# A nanobody on a helical face of a Peptidase M20 protein

An aspartate set among leucines and isoleucines is the most distinctive feature of this site. It belongs to a Peptidase M20 protein from Flavobacteriales, of which the sequence below may be only one domain. The binder is a nanobody.

Target sequence: MEIPDKLKFEYLLSLDNHIETKGIDNRKETMKKIFEITKKIADLGFGEKDIHGITTDEEVYIKYEKWRKANNV
Starting nanobody: QVQLVESGGGSVQPGESLRLSCQASGRSVTFSAMAWYRQAPGKQRELVARISSSGDTKYGDSAWGRFTISRDNTRNTVYLQMTSLNVEDTAVYYCNGKVGVDGFPGLSIDYWGRGTQVTVSS

Predicted structure:
């Protein structure tokens, strides 16, 4: 089984938002979001290698960019 | 939002040179590594060259000393100087950038450009 595509995209979005965010309090909130999504993925039975695979997969990235544009995020 | 934009592709004849550029938006973002990959029709994407933030380079077999990767940190840009081009170099060339995530040691995200076409034909 694979991580659902929508969850992969939400994970990538949470990382992008964190990378682009400035300010200690704002970055605490974006980090909290990353943890929330990471927990959702872990609760589905996936491990650290599966999660790291999201960030290095060019096919996932291409789909993510299309999804991001379609959802105006 | 981090975006990578390639330029400098085009059509050339065998033996000619091209210089590819890749400029990253999001200037607050520091790439731990940047790279060029290429993909010819019917082939898998392959590494052409990689450069770390410290300037260390690695070249794929296809480069064979003909290509040089360089990085201009003041312009947030990576370059690929290609010389002695031949028809086997025809491909879409993709820029790649790796960004670490603060607070998560060992975690990084790869960003990909949309690619620029290089065509070598007589």
């Amino acid at each position: 089984m694979e991580i659902p595509d929508k969850l992969k995209f939400e994970y990538l979005l949470s990382l992008d938002n964190h990378i682009e965010t400035k300010g200690i309090d704002n970055r605490k909130e974006t980090m909290k979001k990353i943890f929330e999504i990471t927990k959702k993925i872990a609760d589905l039975g996936f491990g650290e290698k599966d999660i790291h695979g999201i960030t290095t997969d060019e096919e996932v990235y291409i789909k993510y960019e299309k999804w991001r544009k379609a959802n105006n995020v | 939002q981090v975006q990578l934009v390639e330029s400098g592709g085009g059509s050339v004849q065998p033996g000619e040179s091209l210089r590819l550029s890749c400029q990253a938006s999001g200037r607050s973002v520091t790439f731990s590594a940047m790279a060029w990959y290429r993909q010819a029709p019917g082939k898998q994407r392959e590494l052409v060259a990689r450069i770390s933030s410290s300037g260390d380079t690695k070249y794929g077999d296809s480069a064979w000393g003909r290509f040089t990767i360089s990085r201009d940190n003041t312009r947030n840009t990576v370059y690929l100087q290609m010389t002695s081009l031949n028809v086997e170099d025809t491909a879409v060339y993709y820029c790649n950038g790796k960004v670490g995530v603060d607070g998560f040691p060992g975690l990084s995200i790869d960003y990909w450009g949309r690619g620029t076409q290089v065509t070598v034909s007589s």

Numbering is sequential along each chain, not an antibody scheme. The aspartate is the target's D16, and around it lie L12, L15, I19 and Y61, all on helices. In the starting design, I109 in the nanobody's CDR3 loop sits against L12 and L15, while Y111 hydrogen-bonds to D16. Further along CDR3, F104 lies against the target's M31, I34 and F35, and D102 forms a salt bridge with the target's R27. The framework adds edge contacts, such as Q1 with E20 and R68.

Every structure and every ranking here is computed, not measured, and may be wrong. Each round swaps one or two nanobody residues in the parent, meaning the best design so far.

1. The first swap is G106R, in CDR3. It is predicted to be very harmful, and the parent stays. G106 has no lasting contact with the target, and the model cannot place R106 reliably. A long, charged side chain probably does not suit a spot held by a residue with no side chain at all.

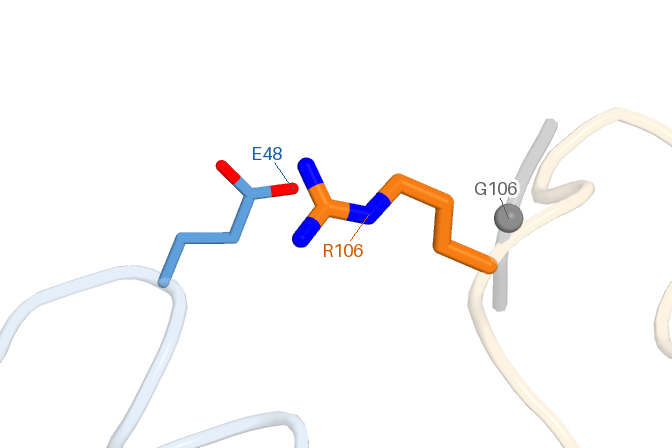
G106R in close-up, with the old side chain in gray, the new one in orange and the target's E48 in blue. In every panel, a dashed line is a polar contact in that particular model; the text follows the consensus of the predictions, so the two can differ.

2. D102L replaces an acid in CDR3 with a greasy residue. The variant is a far poorer predicted binder, so the parent is kept. D102 pairs its negative charge with the target's R27, and its backbone hydrogen-bonds to H18. Leucine has no charge to offer R27, which likely explains much of the loss, though L102 has no dependable modelled position.

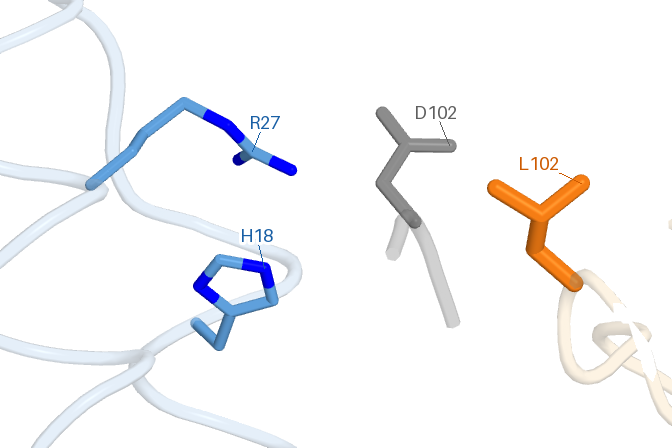
D102L near the target's H18 and R27, with the variant laid onto the earlier design's pose.

3. D110A trims a side chain near the end of CDR3. It is predicted to be harmless, ranking about level with the parent, which stays in place. D110 reaches T55 through a hydrogen bond between backbones and also touches T56. A110 bonds through its backbone to Y61 instead. Since the backbone makes the hydrogen bond in both cases, the acid side chain may matter little.

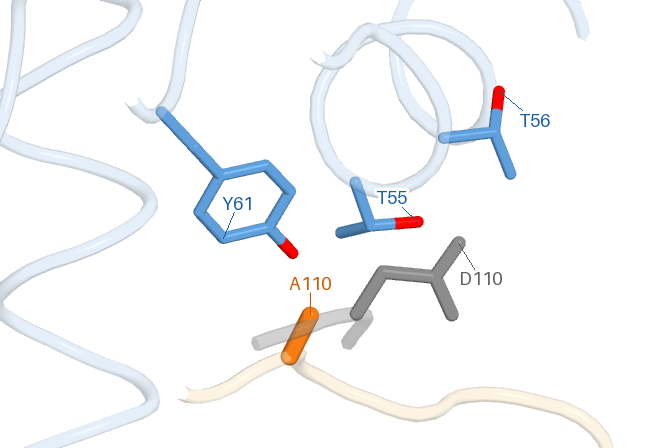
D110A beside the target's T55, T56 and Y61.

4. V99L+D110N changes both ends of CDR3. The pair ranks lower than the parent and is not carried forward. V99 rests against the target's I19, and D110 holds T55 by its backbone, but neither new side chain can be placed with confidence. Losing the charge at 110 was tolerated in D110A, yet asparagine is not tested alone, so the harm cannot be assigned to either swap.

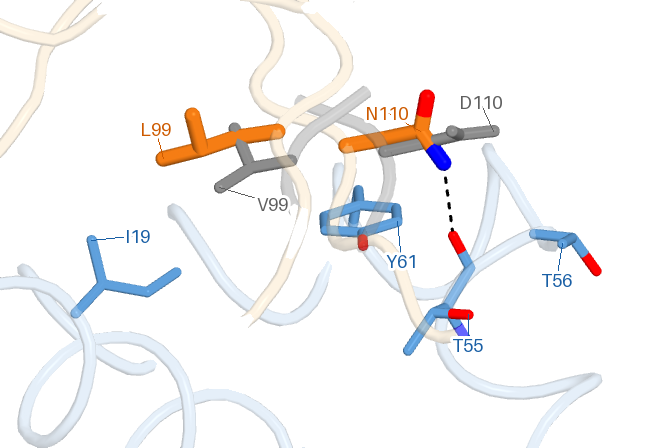
V99L+D110N, with the target's I19, T55, T56 and Y61.

5. R27S shortens a residue in CDR1 and removes its positive charge. It is predicted to be helpful, and the design with S27 becomes the new parent. The nanobody's R27 has no lasting contact with the target, while S27 only grazes E20. Elsewhere, L107 lets go of H52. These small changes do not explain the gain.

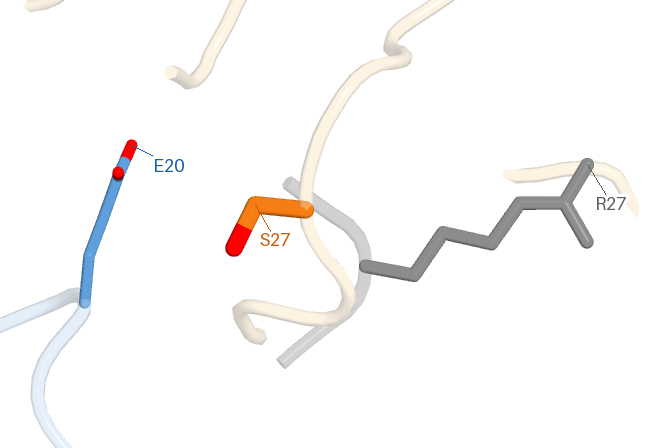
R27S on the nanobody, near the target's E20.

6. G106R+D110A combines two swaps already seen separately, now on the S27 parent. The result is a far poorer predicted binder, and the parent remains. In this parent, D110 already bonds to Y61 through its backbone, and A110 keeps that bond. R106 finds no stable partner, and Q1 loses its backbone hydrogen bond to E20. The earlier single swaps, though made on a different parent, suggest that R106 brings most of the harm.

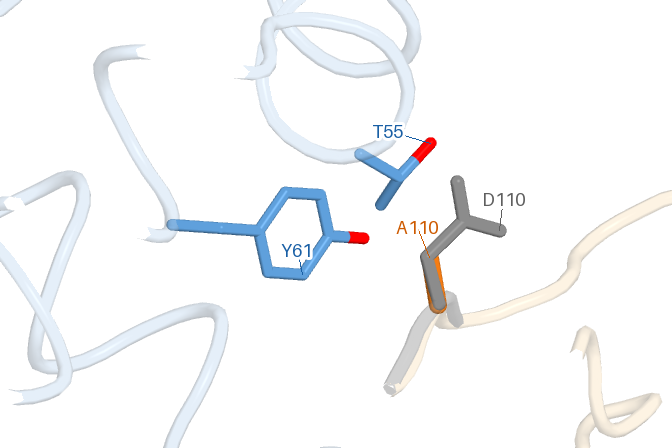
The D110A part of G106R+D110A, with the target's T55 and Y61.

7. V99F puts a large aromatic ring near the start of CDR3. It ranks far lower in the predictions, so V99 stays. Valine sits against the target's I19, whereas phenylalanine gets no trustworthy placement. The likely reason is size: the ring may be too bulky for the space that valine fills.

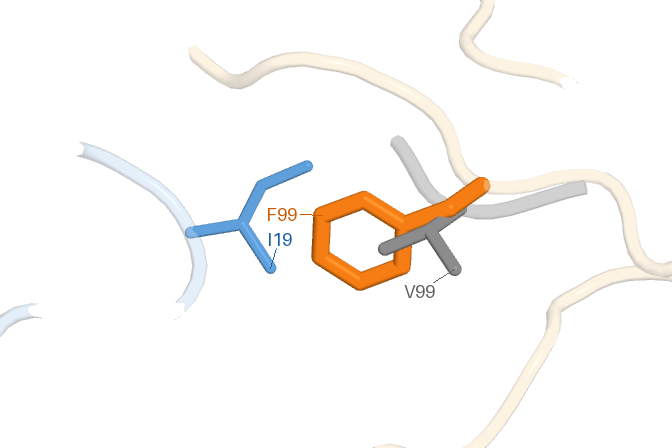
V99F near the target's I19, with the variant laid onto the earlier design's pose.

8. S27N+G103F alters CDR1 and CDR3 together. The double swap is predicted to be very harmful, and the parent is unchanged. Beforehand, S27 brushes E20 and G103 brushes M31, both weakly. Neither N27 nor F103 can be positioned reliably. With no variant separating them, the blame stays shared.

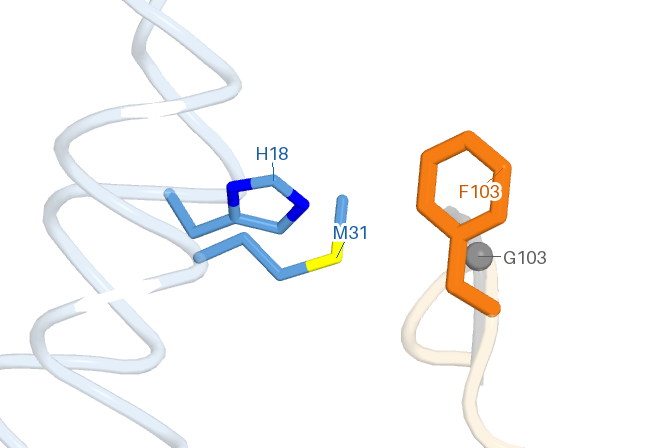
The G103F part of S27N+G103F, with the target's H18 and M31.

9. I109S exchanges a greasy CDR3 side chain for a small polar one. This makes a far poorer predicted binder, and I109 is retained. In the parent, I109 nestles among the target's L12, D16, I19 and Y61. Serine is too small and too polar to replace that greasy surface, a plausible cause of the loss, and its own placement is uncertain.

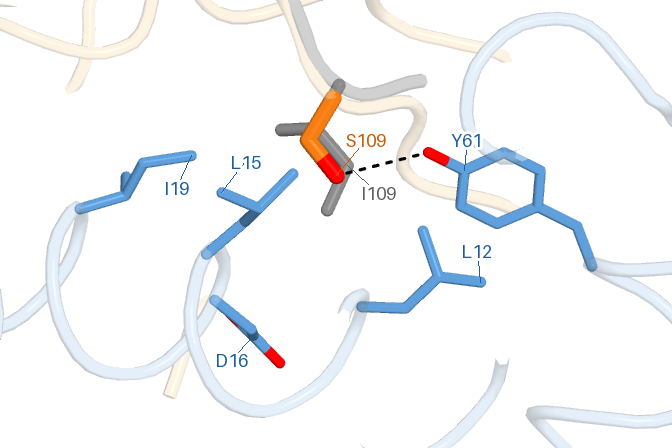
I109S among the target's L12, L15, D16, I19 and Y61.

10. L107V makes a CDR3 side chain slightly smaller while keeping it greasy. The swap is predicted to be helpful, and V107 enters the parent. Both leucine and valine rest against the target's L15. The listed contact is the same before and after, so it does not show where the improvement comes from.

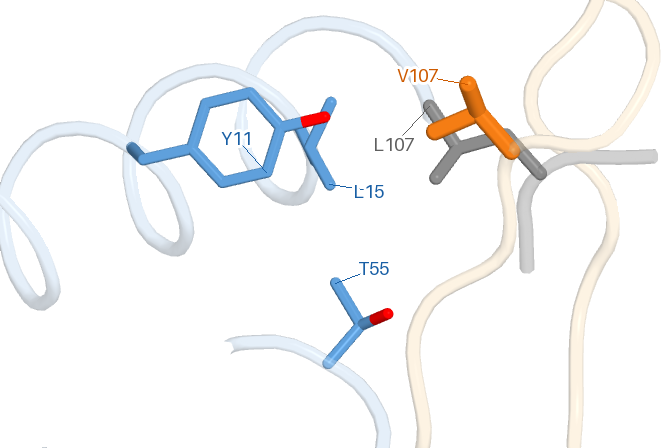
L107V near the target's Y11, L15 and T55.

11. G100E+I109L adds an acid to CDR3 and reshapes the greasy residue beside D16. Together they give a better predicted binder, and both are carried forward. E100, like G100, has no lasting contact with the target. L109 touches the same five residues as I109: L12, L15, D16, I19 and Y61. Nearby, V2 and S27 now meet E20, and V29 meets I19. Which swap brings the gain is unresolved.

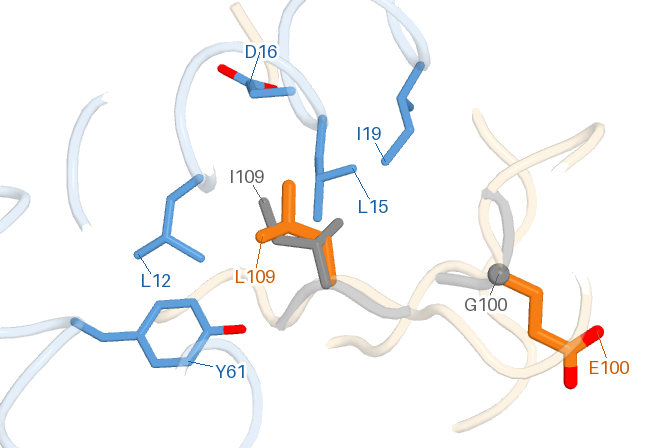
G100E+I109L, with the target's L12, L15, D16, I19 and Y61.

12. L109Q returns to the same position with a polar side chain of similar length. It is predicted to be very harmful, so L109 stays. Q109 hydrogen-bonds to D16, Y61 and the backbone of L12, and still touches L15 and I19. On paper that looks rich, yet it ranks far lower. As with I109S, a polar group probably pays too much to sit among greasy neighbors, and new hydrogen bonds do not make up for it.

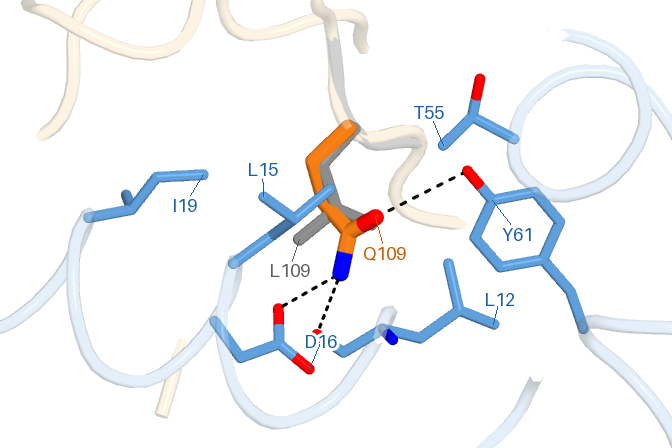
L109Q with the target's L12, L15, D16, I19, T55 and Y61.

13. G106L tests a greasy, uncharged side chain where arginine was tried before. The variant ranks far lower, and the parent keeps its glycine. Both G106 and L106 merely skim H52, so the direct contact hardly changes, while S27 loses E20. Because arginine and leucine both fare badly here, the shared problem may be having a large side chain at all, rather than its charge.

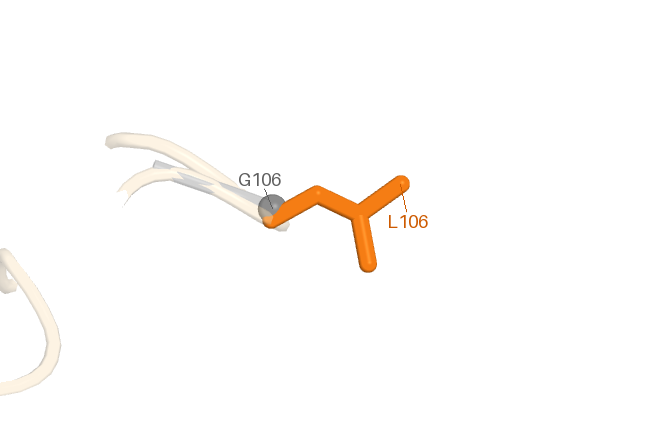
G106L in CDR3, with no target residue close enough to be drawn.

14. S108E places a longer, acidic side chain next to L109. It is a poorer predicted binder, and S108 is kept. Serine lightly touches L15 and T55, while E108 lightly touches T55 and Y61. L109 loses its contact with L12, and S27 again leaves E20. A charged group probably fits poorly beside this greasy patch.

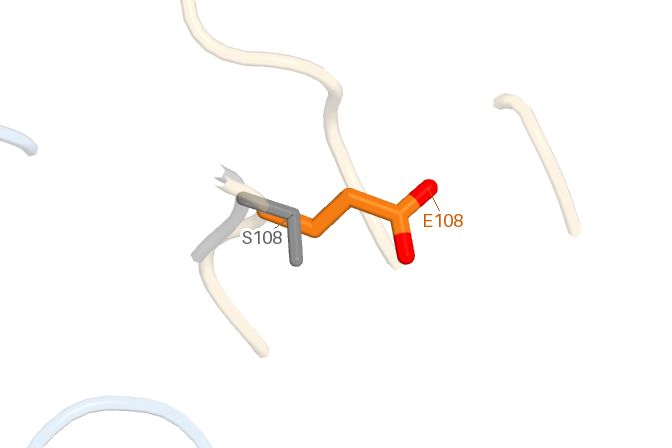
S108E in CDR3, with no target residue close enough to be drawn.

15. D102E lengthens the acid that faces the target's R27. It is predicted to be harmless, ranking about even with the parent, which is not replaced. E102 keeps both the salt bridge to R27 and the backbone hydrogen bond to H18. Set against D102L, this suggests that the negative charge matters more than the exact length. S27 loses E20 here too, with no clear penalty, so that contact seems dispensable.

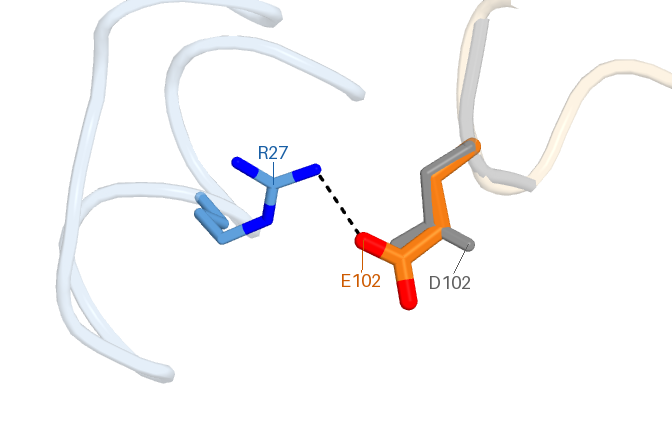
D102E facing the target's R27.

16. S28Q enlarges a polar residue in CDR1. It makes no real difference to the predicted ranking, and the parent stands. Neither S28 nor Q28 has a lasting contact with the target, which fits the neutral result.

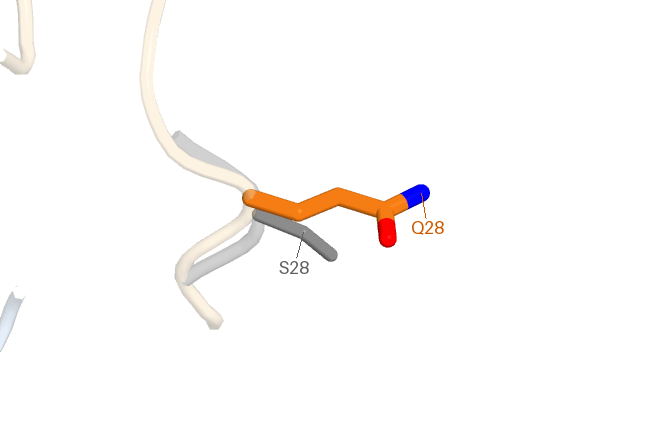
S28Q in CDR1, with no target residue close enough to be drawn.

The best design overall is the parent from round 11, carrying R27S, G100E, L107V and I109L. It is predicted to bind far better than the starting nanobody.

Final nanobody: QVQLVESGGGSVQPGESLRLSCQASGSSVTFSAMAWYRQAPGKQRELVARISSSGDTKYGDSAWGRFTISRDNTRNTVYLQMTSLNVEDTAVYYCNGKVEVDGFPGVSLDYWGRGTQVTVSS

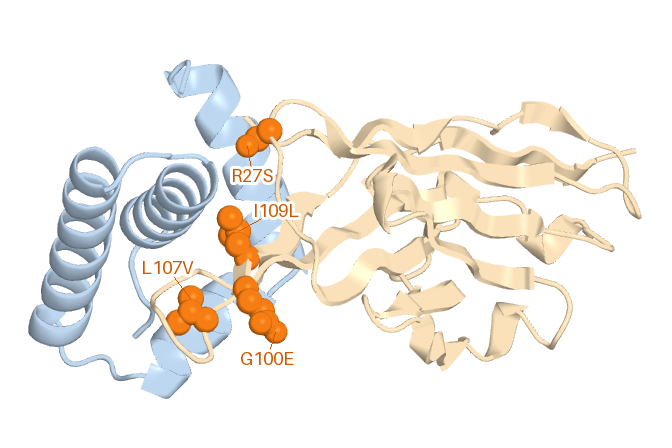
The whole final complex, with the target in pale blue, the nanobody in pale orange and the side chains that differ from the start as orange spheres.

What the predictions favor is a greasy CDR3 center with a few well-placed polar contacts. Position 109 carries the middle of the interface and needs a greasy side chain against L12, L15, I19 and Y61, even with D16 close by; serine and glutamine both fare far worse. Position 102 needs an acid for the target's R27, and aspartate and glutamate serve about equally. Position 107 favors valine over leucine against L15.

Position 99 suits a small greasy residue against I19. Phenylalanine is strongly disfavored there, while leucine was tried only alongside D110N. Position 106 is best left as glycine, and 108 as serine rather than glutamate. Position 110 tolerates alanine, probably because its backbone makes the contact. In CDR1, serine is preferred to arginine at 27, for reasons the contacts do not show, and 28 appears indifferent.

Some doubts remain. The value of E100 is tied to that of L109, and the harm in S27N+G103F is not divided. F104 against M31, I34 and F35, and Y111 with D16, look important in the model but were never varied. The main things to avoid are polar side chains in the greasy center, bulk at 99 or 106, and the loss of the acid facing R27.